Engineer: What surface does the binder cover on this target, a type II toxin-antitoxin system PemK/MazF family toxin from Natronoglycomyces albus?

The target sequence is MIRGAVYPIDVGDAKQRGKLLGLVLSLQRDGWSTVTVLPTSTRARESIFRPALEVAGQQTVVMIDQIRTIDTRFVVGEMVDFIVGGDRERVEYALARYLGLPLL

The starting design, an 88-residue minibinder, is GIEAIMERLGKLYKRIARQGDINPIIILIKILKAVKKMVEKALKSASGEEKEELKELYIIVKFMRKKLKKLLKREAAKEDGGDDDDDD

In silico complex, binder last:
């Protein structure tokens, strides 16, 4: 798993298994069992903590306000996309504001 | 650094894939093949955090090449069929 990449994730809802995409925020190393992700939605509306961007060819929001840490076993497929440039900057800025982190 | 290389390649990939022009796609596939080979060589002697960063670069370069090869096949099919639109 790569920080800044989007993967299919399982949030423990059997009806939605493999249907949810998550943006990986945390570094991954051998022996680490958890990963922090931002769920995405193609149905939710853009807002201050839900910046809009294109993911896997679809208009999507990144739901910063639903940040969660999951077991790495719940990352259930291969990378489907990644973010760079302005999209990455907008997500990182909104995340810092949401968490109350000092950013320049 | 390796993160800066990933960022630059990622931005270039997004622009070229969005445009869909065949020649830039072909060129980028070749560039990414060269980058992949350099990373494979560097991994033989890398350790610690540098090794982990090279592994990440390797994964994303493979992803970009796979997606571009698929896109190239699709765009090349449009060029062959688009000139004569055979609806009859």
């Amino acid at each position: 798993m790569i920080r800044g990449a989007v993967y299919p994730i399982d949030v423990g809802d059997a009806k939605q298994r493999g249907k949810l995409l998550g943006l990986v925020l945390s570094l991954q190393r051998d022996g680490w069992s958890t990963v922090t992700v931002l769920p995405t939605s193609t149905r939710a509306r853009e807002s201050i903590f839900r910046p809009a961007l294109e993911v896997a060819g679809q208009q999507t929001v990144v739901m910063i306000d639903q940040i969660r840490t999951i077991d790495t076993r719940f990352v259930v497929g291969e990378m489907v996309d990644f973010i760079v440039g302005g999209d990455r900057e907008r997500v990182e800025y909104a995340l810092a504001r949401y968490l109350g982190l000092p950013l320049l | 650094g390796i993160e800066a290389i990933m960022e630059r390649l990622g931005k270039l990939y997004k622009r070229i894939a969005r445009q869909g022009d065949i020649n830039p796609i072909i060129i980028l596939i070749k560039i990414l093949k060269a980058v992949k080979k350099m990373v494979e060589k560097a991994l033989k002697s890398a350790s610690g955090e540098e090794k982990e960063e090279l592994k990440e670069l390797y994964i994303i370069v493979k992803f970009m090449r796979k997606k571009l090869k698929k896109l190239l096949k699709r765009e090349a099919a449009k060029e062959d069929g688009g000139d004569d639109d055979d609806d009859d």

Analyst: It covers the target's strand from Val80 to Phe82, the flanking residues from Glu78 to Arg88, Ile2 near the N-terminus, and the loop carrying Arg29 and Asp30. The binder's first and third helices make the contacts. All structures and binding effects here are computed, and none has been tested experimentally.

Engineer: The starting design is our template, and any variant that outranks the template replaces it. What does K11I do in the first helix, where Lys11 rests against target Val84?

Analyst: Predicted affinity rises, so this becomes the template. Ile11 touches both Val84 and Gly85 of the target, and a branched hydrocarbon probably suits that nonpolar spot better than a flexible, charged lysine.

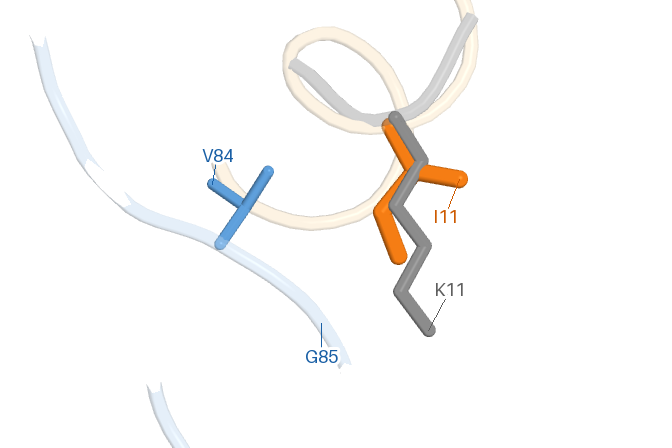
K11I beside target Val84 and Gly85, with the old side chain gray, the new one orange and target residues blue. Dashes in these pictures mark polar contacts in a single prediction; a bond that most other predictions lack is treated as absent in the text.

Engineer: Next come I11V and I60E. Ile11 covers target Val84 and Gly85, while Ile60, in the third helix, meets target Phe82.

Analyst: The pair ranks far worse. Val11 no longer reaches Gly85, Glu60 puts a charge against Phe82, and binder Glu7 loses a salt bridge to target Arg88. Burying a carboxylate is plausibly costly, though either edit could contribute.

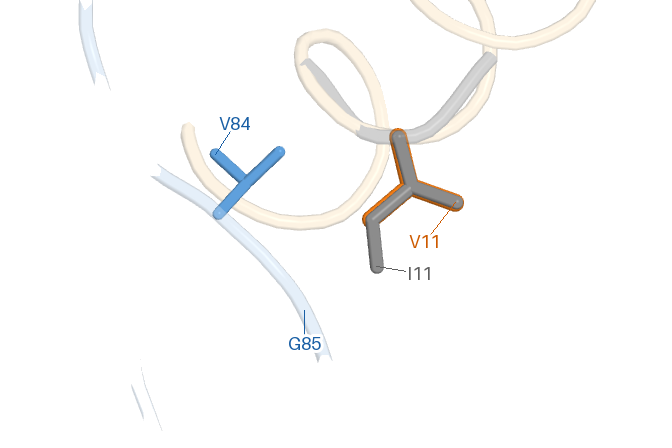
I11V near target Val84 and Gly85.

Engineer: What about L71K? Leu71, in the third helix, has no lasting contact with the target.

Analyst: It ranks lower. Lys71 makes none either, yet binder Glu7 loses its hold on target Val84, Gly85 and Arg88. The effect seems indirect, perhaps through packing between the binder's helices.

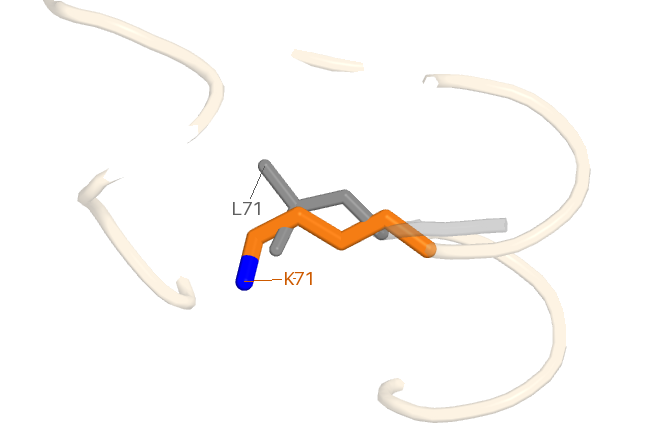
L71K, with no target residue close enough to draw.

Engineer: Take V39L with I59R. Val39, in the second helix, stays off the target, and Ile59 lies against target Ile2.

Analyst: The calculation disfavors them. Leu39 remains out of contact, Arg59 still meets Ile2, and binder Ile60 now does too. A charge beside Ile2 or extra bulk within the binder could be responsible, but the contacts don't settle it.

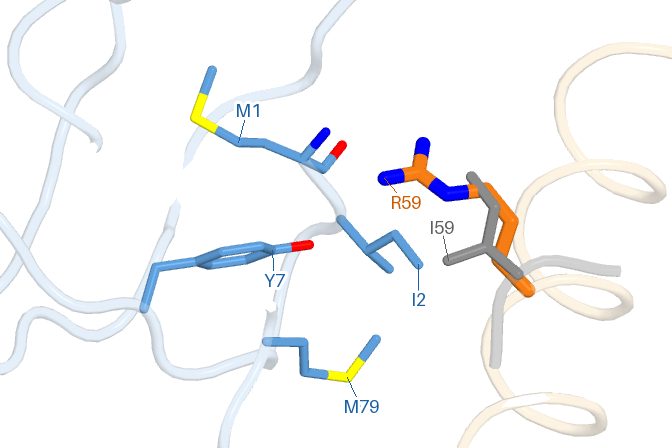
I59R near target Met1, Ile2, Tyr7 and Met79.

Engineer: How do G10E and E52R fare? Gly10 grazes target Phe82 and Val84, while Glu52 leans on target Arg29, close to the like-charged Asp30.

Analyst: Predicted affinity falls sharply. Glu10 pairs with target Arg88 and Arg52 with Asp30, but the binder shifts, and its Glu7 loses Val84, Gly85 and Arg88. The new salt bridges apparently cannot repay the displacement, which may reflect crowding at position 10.

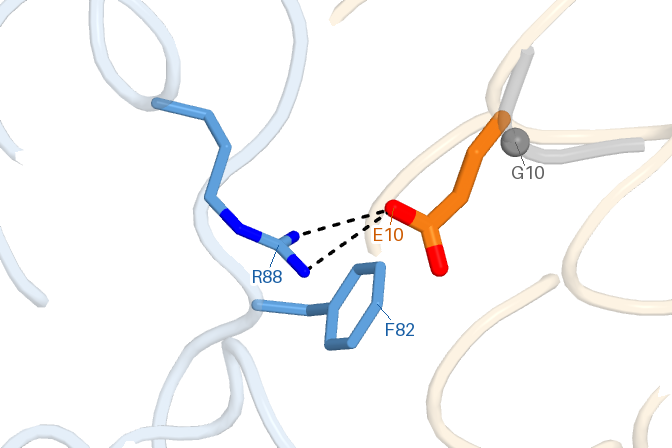
G10E near target Phe82 and Arg88, with the old binder laid onto the new pose.

Engineer: Now E7N and I60G. Glu7 touches target Val84, hydrogen-bonds to the Gly85 backbone and pairs with Arg88, and Ile60 sits on target Phe82.

Analyst: This variant ranks worse. Asn7 keeps only the backbone bond, and Gly60 merely brushes target Ile2. Although binder Met6 picks up Phe82, losing both a charge pair and hydrophobic bulk likely outweighs that.

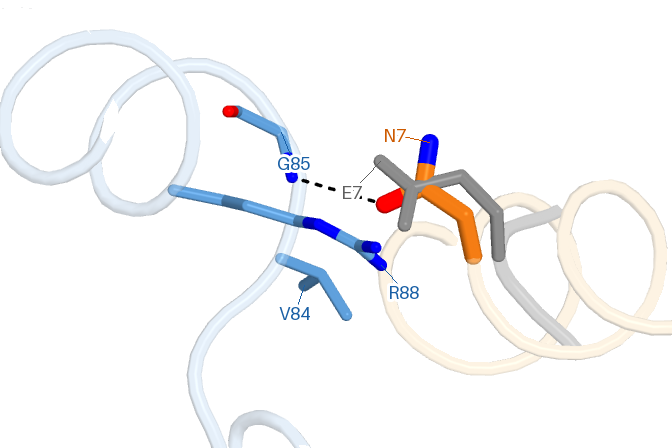
E7N beside target Val84, Gly85 and Arg88.

Engineer: Consider E7I, F63H and K66R. Glu7 has those same contacts, Phe63 spans target Met79 through Phe82, and Lys66 pairs with target Glu78.

Analyst: Together they are expected to reduce affinity greatly. Ile7 hardly reaches Val84, His63 loses Asp81, and Arg66 keeps the salt bridge, while binder Glu3 takes up Arg88. The lost polar bonds at 7 and the smaller, more polar ring at 63 are both suspects.

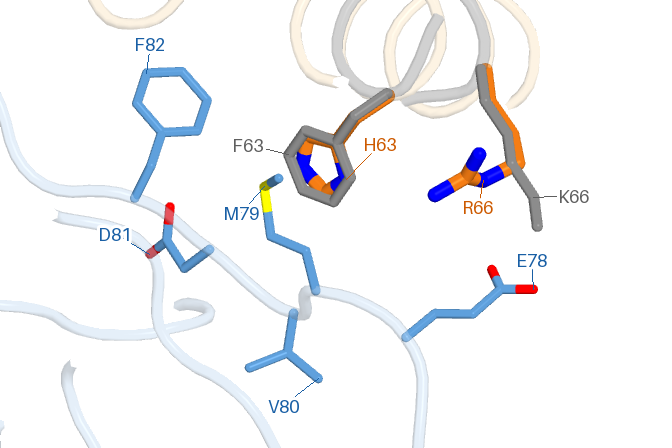
F63H and K66R along target Glu78 through Phe82.

Engineer: And E49I alone? Glu49, in the third helix, forms a salt bridge with target Arg29.

Analyst: It ranks lower. Ile49 scarcely touches Arg29 and cannot complement its charge, which suggests that the salt bridge is useful.

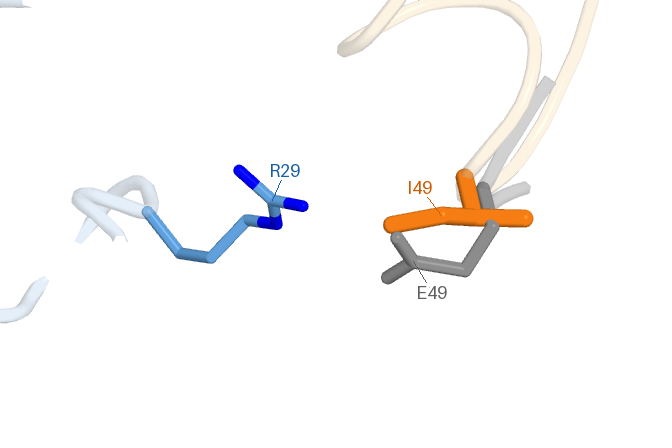
E49I beside target Arg29.

Engineer: The next round combines Y13Q and K55M. Tyr13 rests on target Phe82, and Lys55 just skims target Asp30.

Analyst: They are strongly disfavored by the calculation. The binder cannot be placed reliably, so the new contacts are unknown. Removing an aromatic partner of Phe82 is a plausible cause, but K55M cannot be excluded.

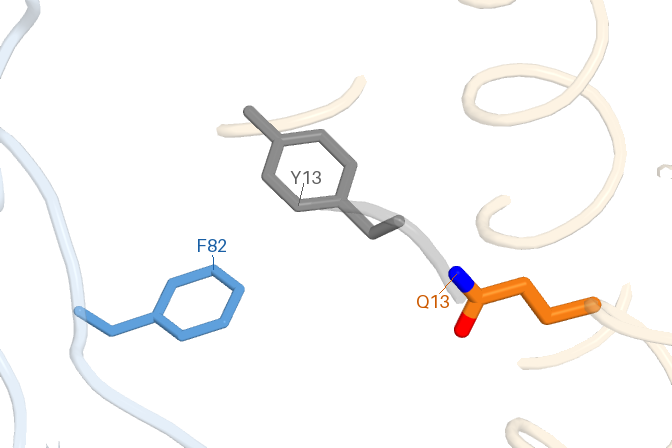
Y13Q near target Phe82, with the variant laid onto the earlier design's pose.

Engineer: What of M6R with E52Y? Met6 has no stable target contact, and Glu52 still lies on target Arg29 near Asp30.

Analyst: The pair is expected to enhance affinity, and both edits enter the template. Arg6 hydrogen-bonds to the backbone of target Arg3. Tyr52 lies against Arg29 and Asp30 and hydrogen-bonds to Asp30, including its backbone. Binder Glu56 loses its salt bridge to Arg29, but the added bonds and relief of charge repulsion probably compensate.

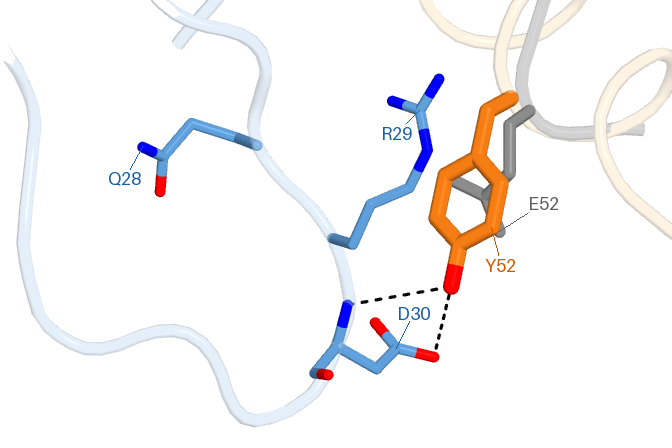
E52Y beside target Gln28, Arg29 and Asp30.

Engineer: Then E3L, E56D and R74K. Glu3 and Arg74 now hold no persistent target contacts, and Glu56 touches target Ile2.

Analyst: This ranks higher, and all three carry forward. Asp56 still touches Ile2, while Leu3 and Lys74 stay clear, so the contacts don't explain the gain.

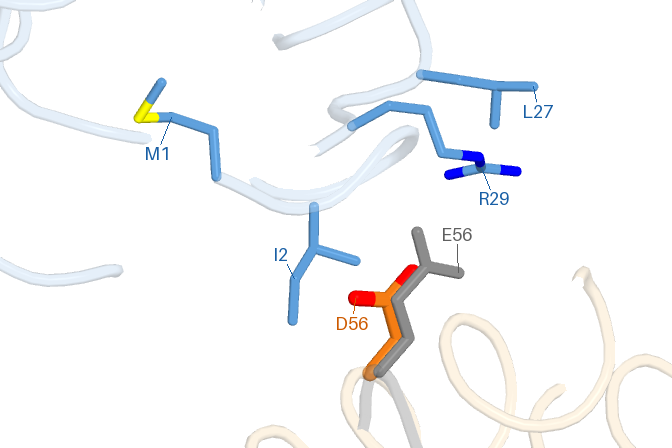
E56D near target Met1, Ile2, Leu27 and Arg29.

Engineer: What happens with K14D? Lys14, in the first helix, pairs with target Asp81, hydrogen-bonds to the Phe82 backbone and lies against Phe82 and Val84.

Analyst: Predicted affinity falls steeply. Asp14 retains only a glancing contact with Val84. Lysine's reach and positive charge both seem to matter, since aspartate is short and would repel Asp81.

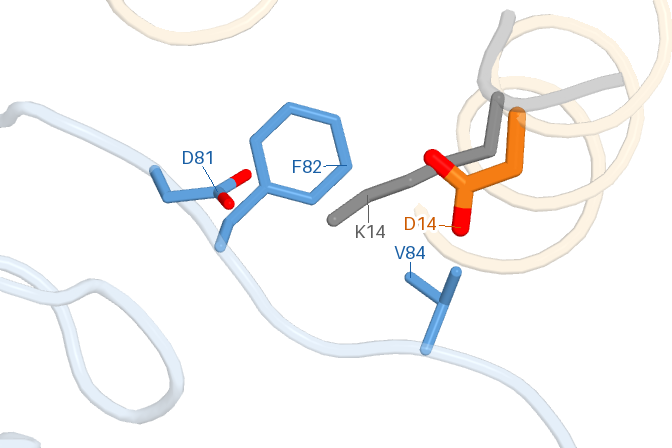
K14D near target Asp81, Phe82 and Val84.

Engineer: And M64G, where the third helix's Met64 presses on target Phe82?

Analyst: That ranks worse. Gly64 has no lasting target contact, presumably leaving the ring less covered, and glycine may also loosen the helix.

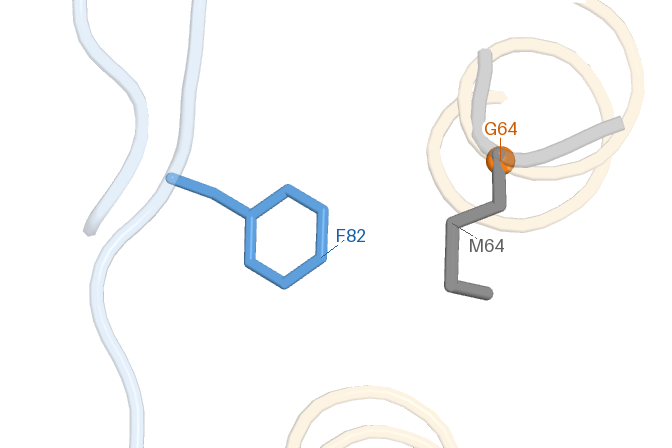
M64G near target Phe82.

Engineer: Take E49R, D56N and F63M. Glu49 pairs with target Arg29, Asp56 touches target Ile2, and Phe63 covers target Met79 through Phe82.

Analyst: The variant ranks much lower. Arg49 brings a like charge to Arg29, Asn56 keeps Ile2, and Met63 loses Val80 and Asp81. Binder Tyr52 also gives up Arg29 and one bond to Asp30, gaining a bond to the target's Gln28 backbone. Repulsion and thinner strand coverage could both contribute.

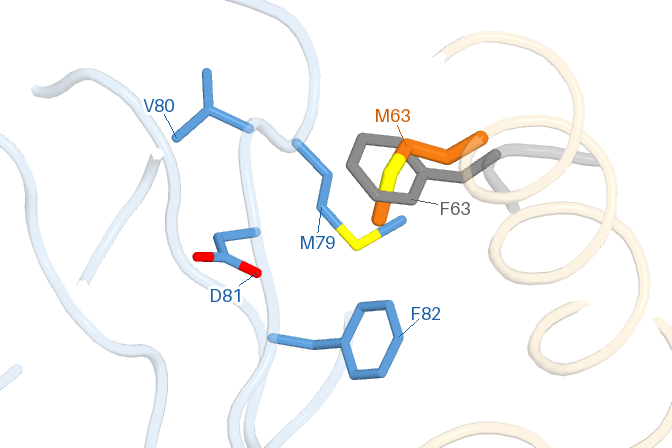
F63M along target Met79 through Phe82.

Engineer: How about Y52R and D56F? Tyr52 contacts target Arg29 and bonds to Asp30, and Asp56 sits against target Ile2.

Analyst: The calculation heavily disfavors the pair, and no dependable binding arrangement emerges. Arginine near Arg29 or a bulky ring at 56 might disrupt this edge. Both variants with Arg52 rank far worse, but neither isolates it.

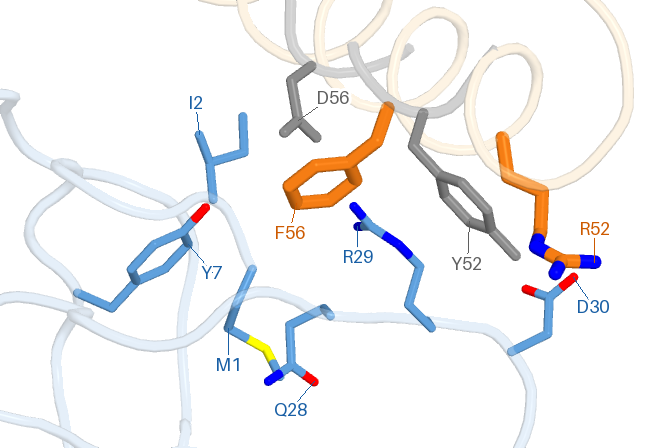
Y52R and D56F near target Ile2, Arg29 and Asp30, with the variant laid onto the earlier design's pose.

Engineer: Now R6G with Y52H. Arg6 bonds to the backbone of target Arg3, and Tyr52 engages target Arg29 and Asp30.

Analyst: Predicted affinity falls. Gly6 loses its contact, His52 keeps only Arg29, and binder Ile60 slips off target Ile2. The missing hydrogen bonds probably matter, though the two positions again change together.

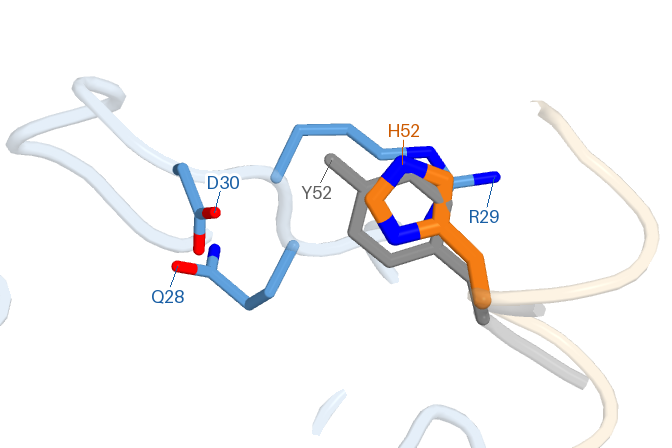
Y52H beside target Gln28, Arg29 and Asp30.

Engineer: What do G10D, K14D and M64L do? Gly10 grazes target Phe82 and Val84, Lys14 holds target Asp81, Phe82 and Val84, and Met64 meets Phe82.

Analyst: They rank far worse. Asp10 pairs with target Arg88, Asp14 moves to target Gly85 and Gly86, and Leu64 loses Phe82. Binder Glu7 and Ile11 both leave Val84, suggesting that the first helix slides. K14D alone is already strongly disfavored, so the other edits' shares are unclear.

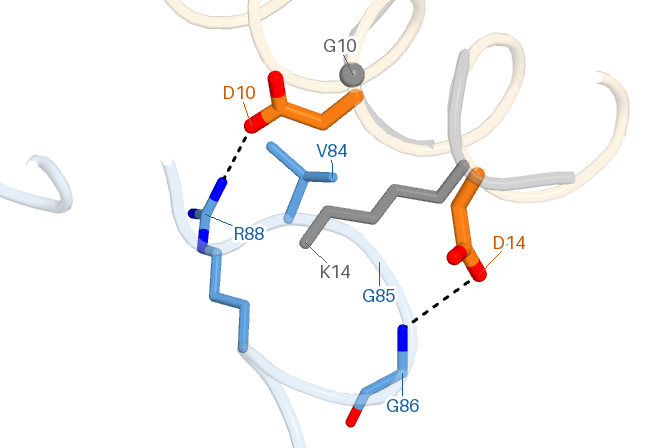
K14D and G10D near target Val84, Gly85, Gly86 and Arg88, with the old binder laid onto the new pose.

Engineer: Which design is best overall?

Analyst: The template carrying E3L, M6R, K11I, E52Y, E56D and R74K ranks far better than the start, and its interface is confidently predicted.

Its sequence is GILAIRERLGILYKRIARQGDINPIIILIKILKAVKKMVEKALKSASGEEKYELKDLYIIVKFMRKKLKKLLKKEAAKEDGGDDDDDD

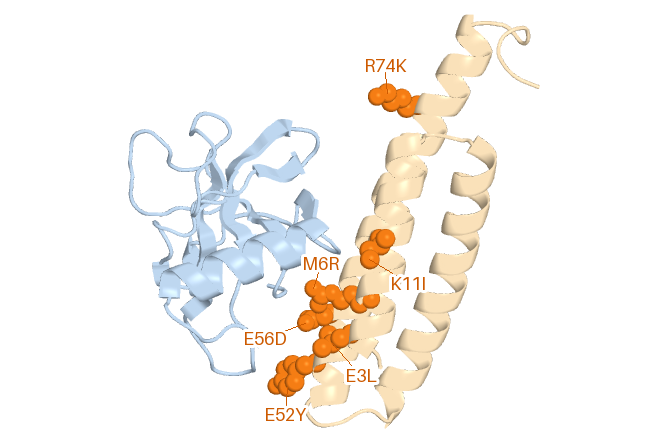
The whole final complex, with the target pale blue, the binder pale orange and side chains that differ from the start as orange spheres.

Engineer: So what does this target want from a binder?

Analyst: The predictions favor aromatic and hydrophobic cover around target Phe82, supplied by binder Tyr13, Ile60, Phe63 and Met64, with Ile11 on target Val84 and Ile59 on target Ile2. Around that center they favor complementary charges: binder Lys14 for target Asp81, Glu7 for Arg88 and Glu49 for Arg29. Binder Arg6 and Tyr52, favored as a pair, add hydrogen bonds to target Arg3 and Asp30.

The calculations argue against an acid at binder position 14, stripping the side chain at 64, removing the acid at 49, and putting lysine at 71, even though it lies off the interface. With less certainty, because the edits come in combinations, they discourage charges at 59 and 60, arginine at 52, smaller replacements for Phe63, and acids in place of Gly10, whose new salt bridges come with a displaced binder.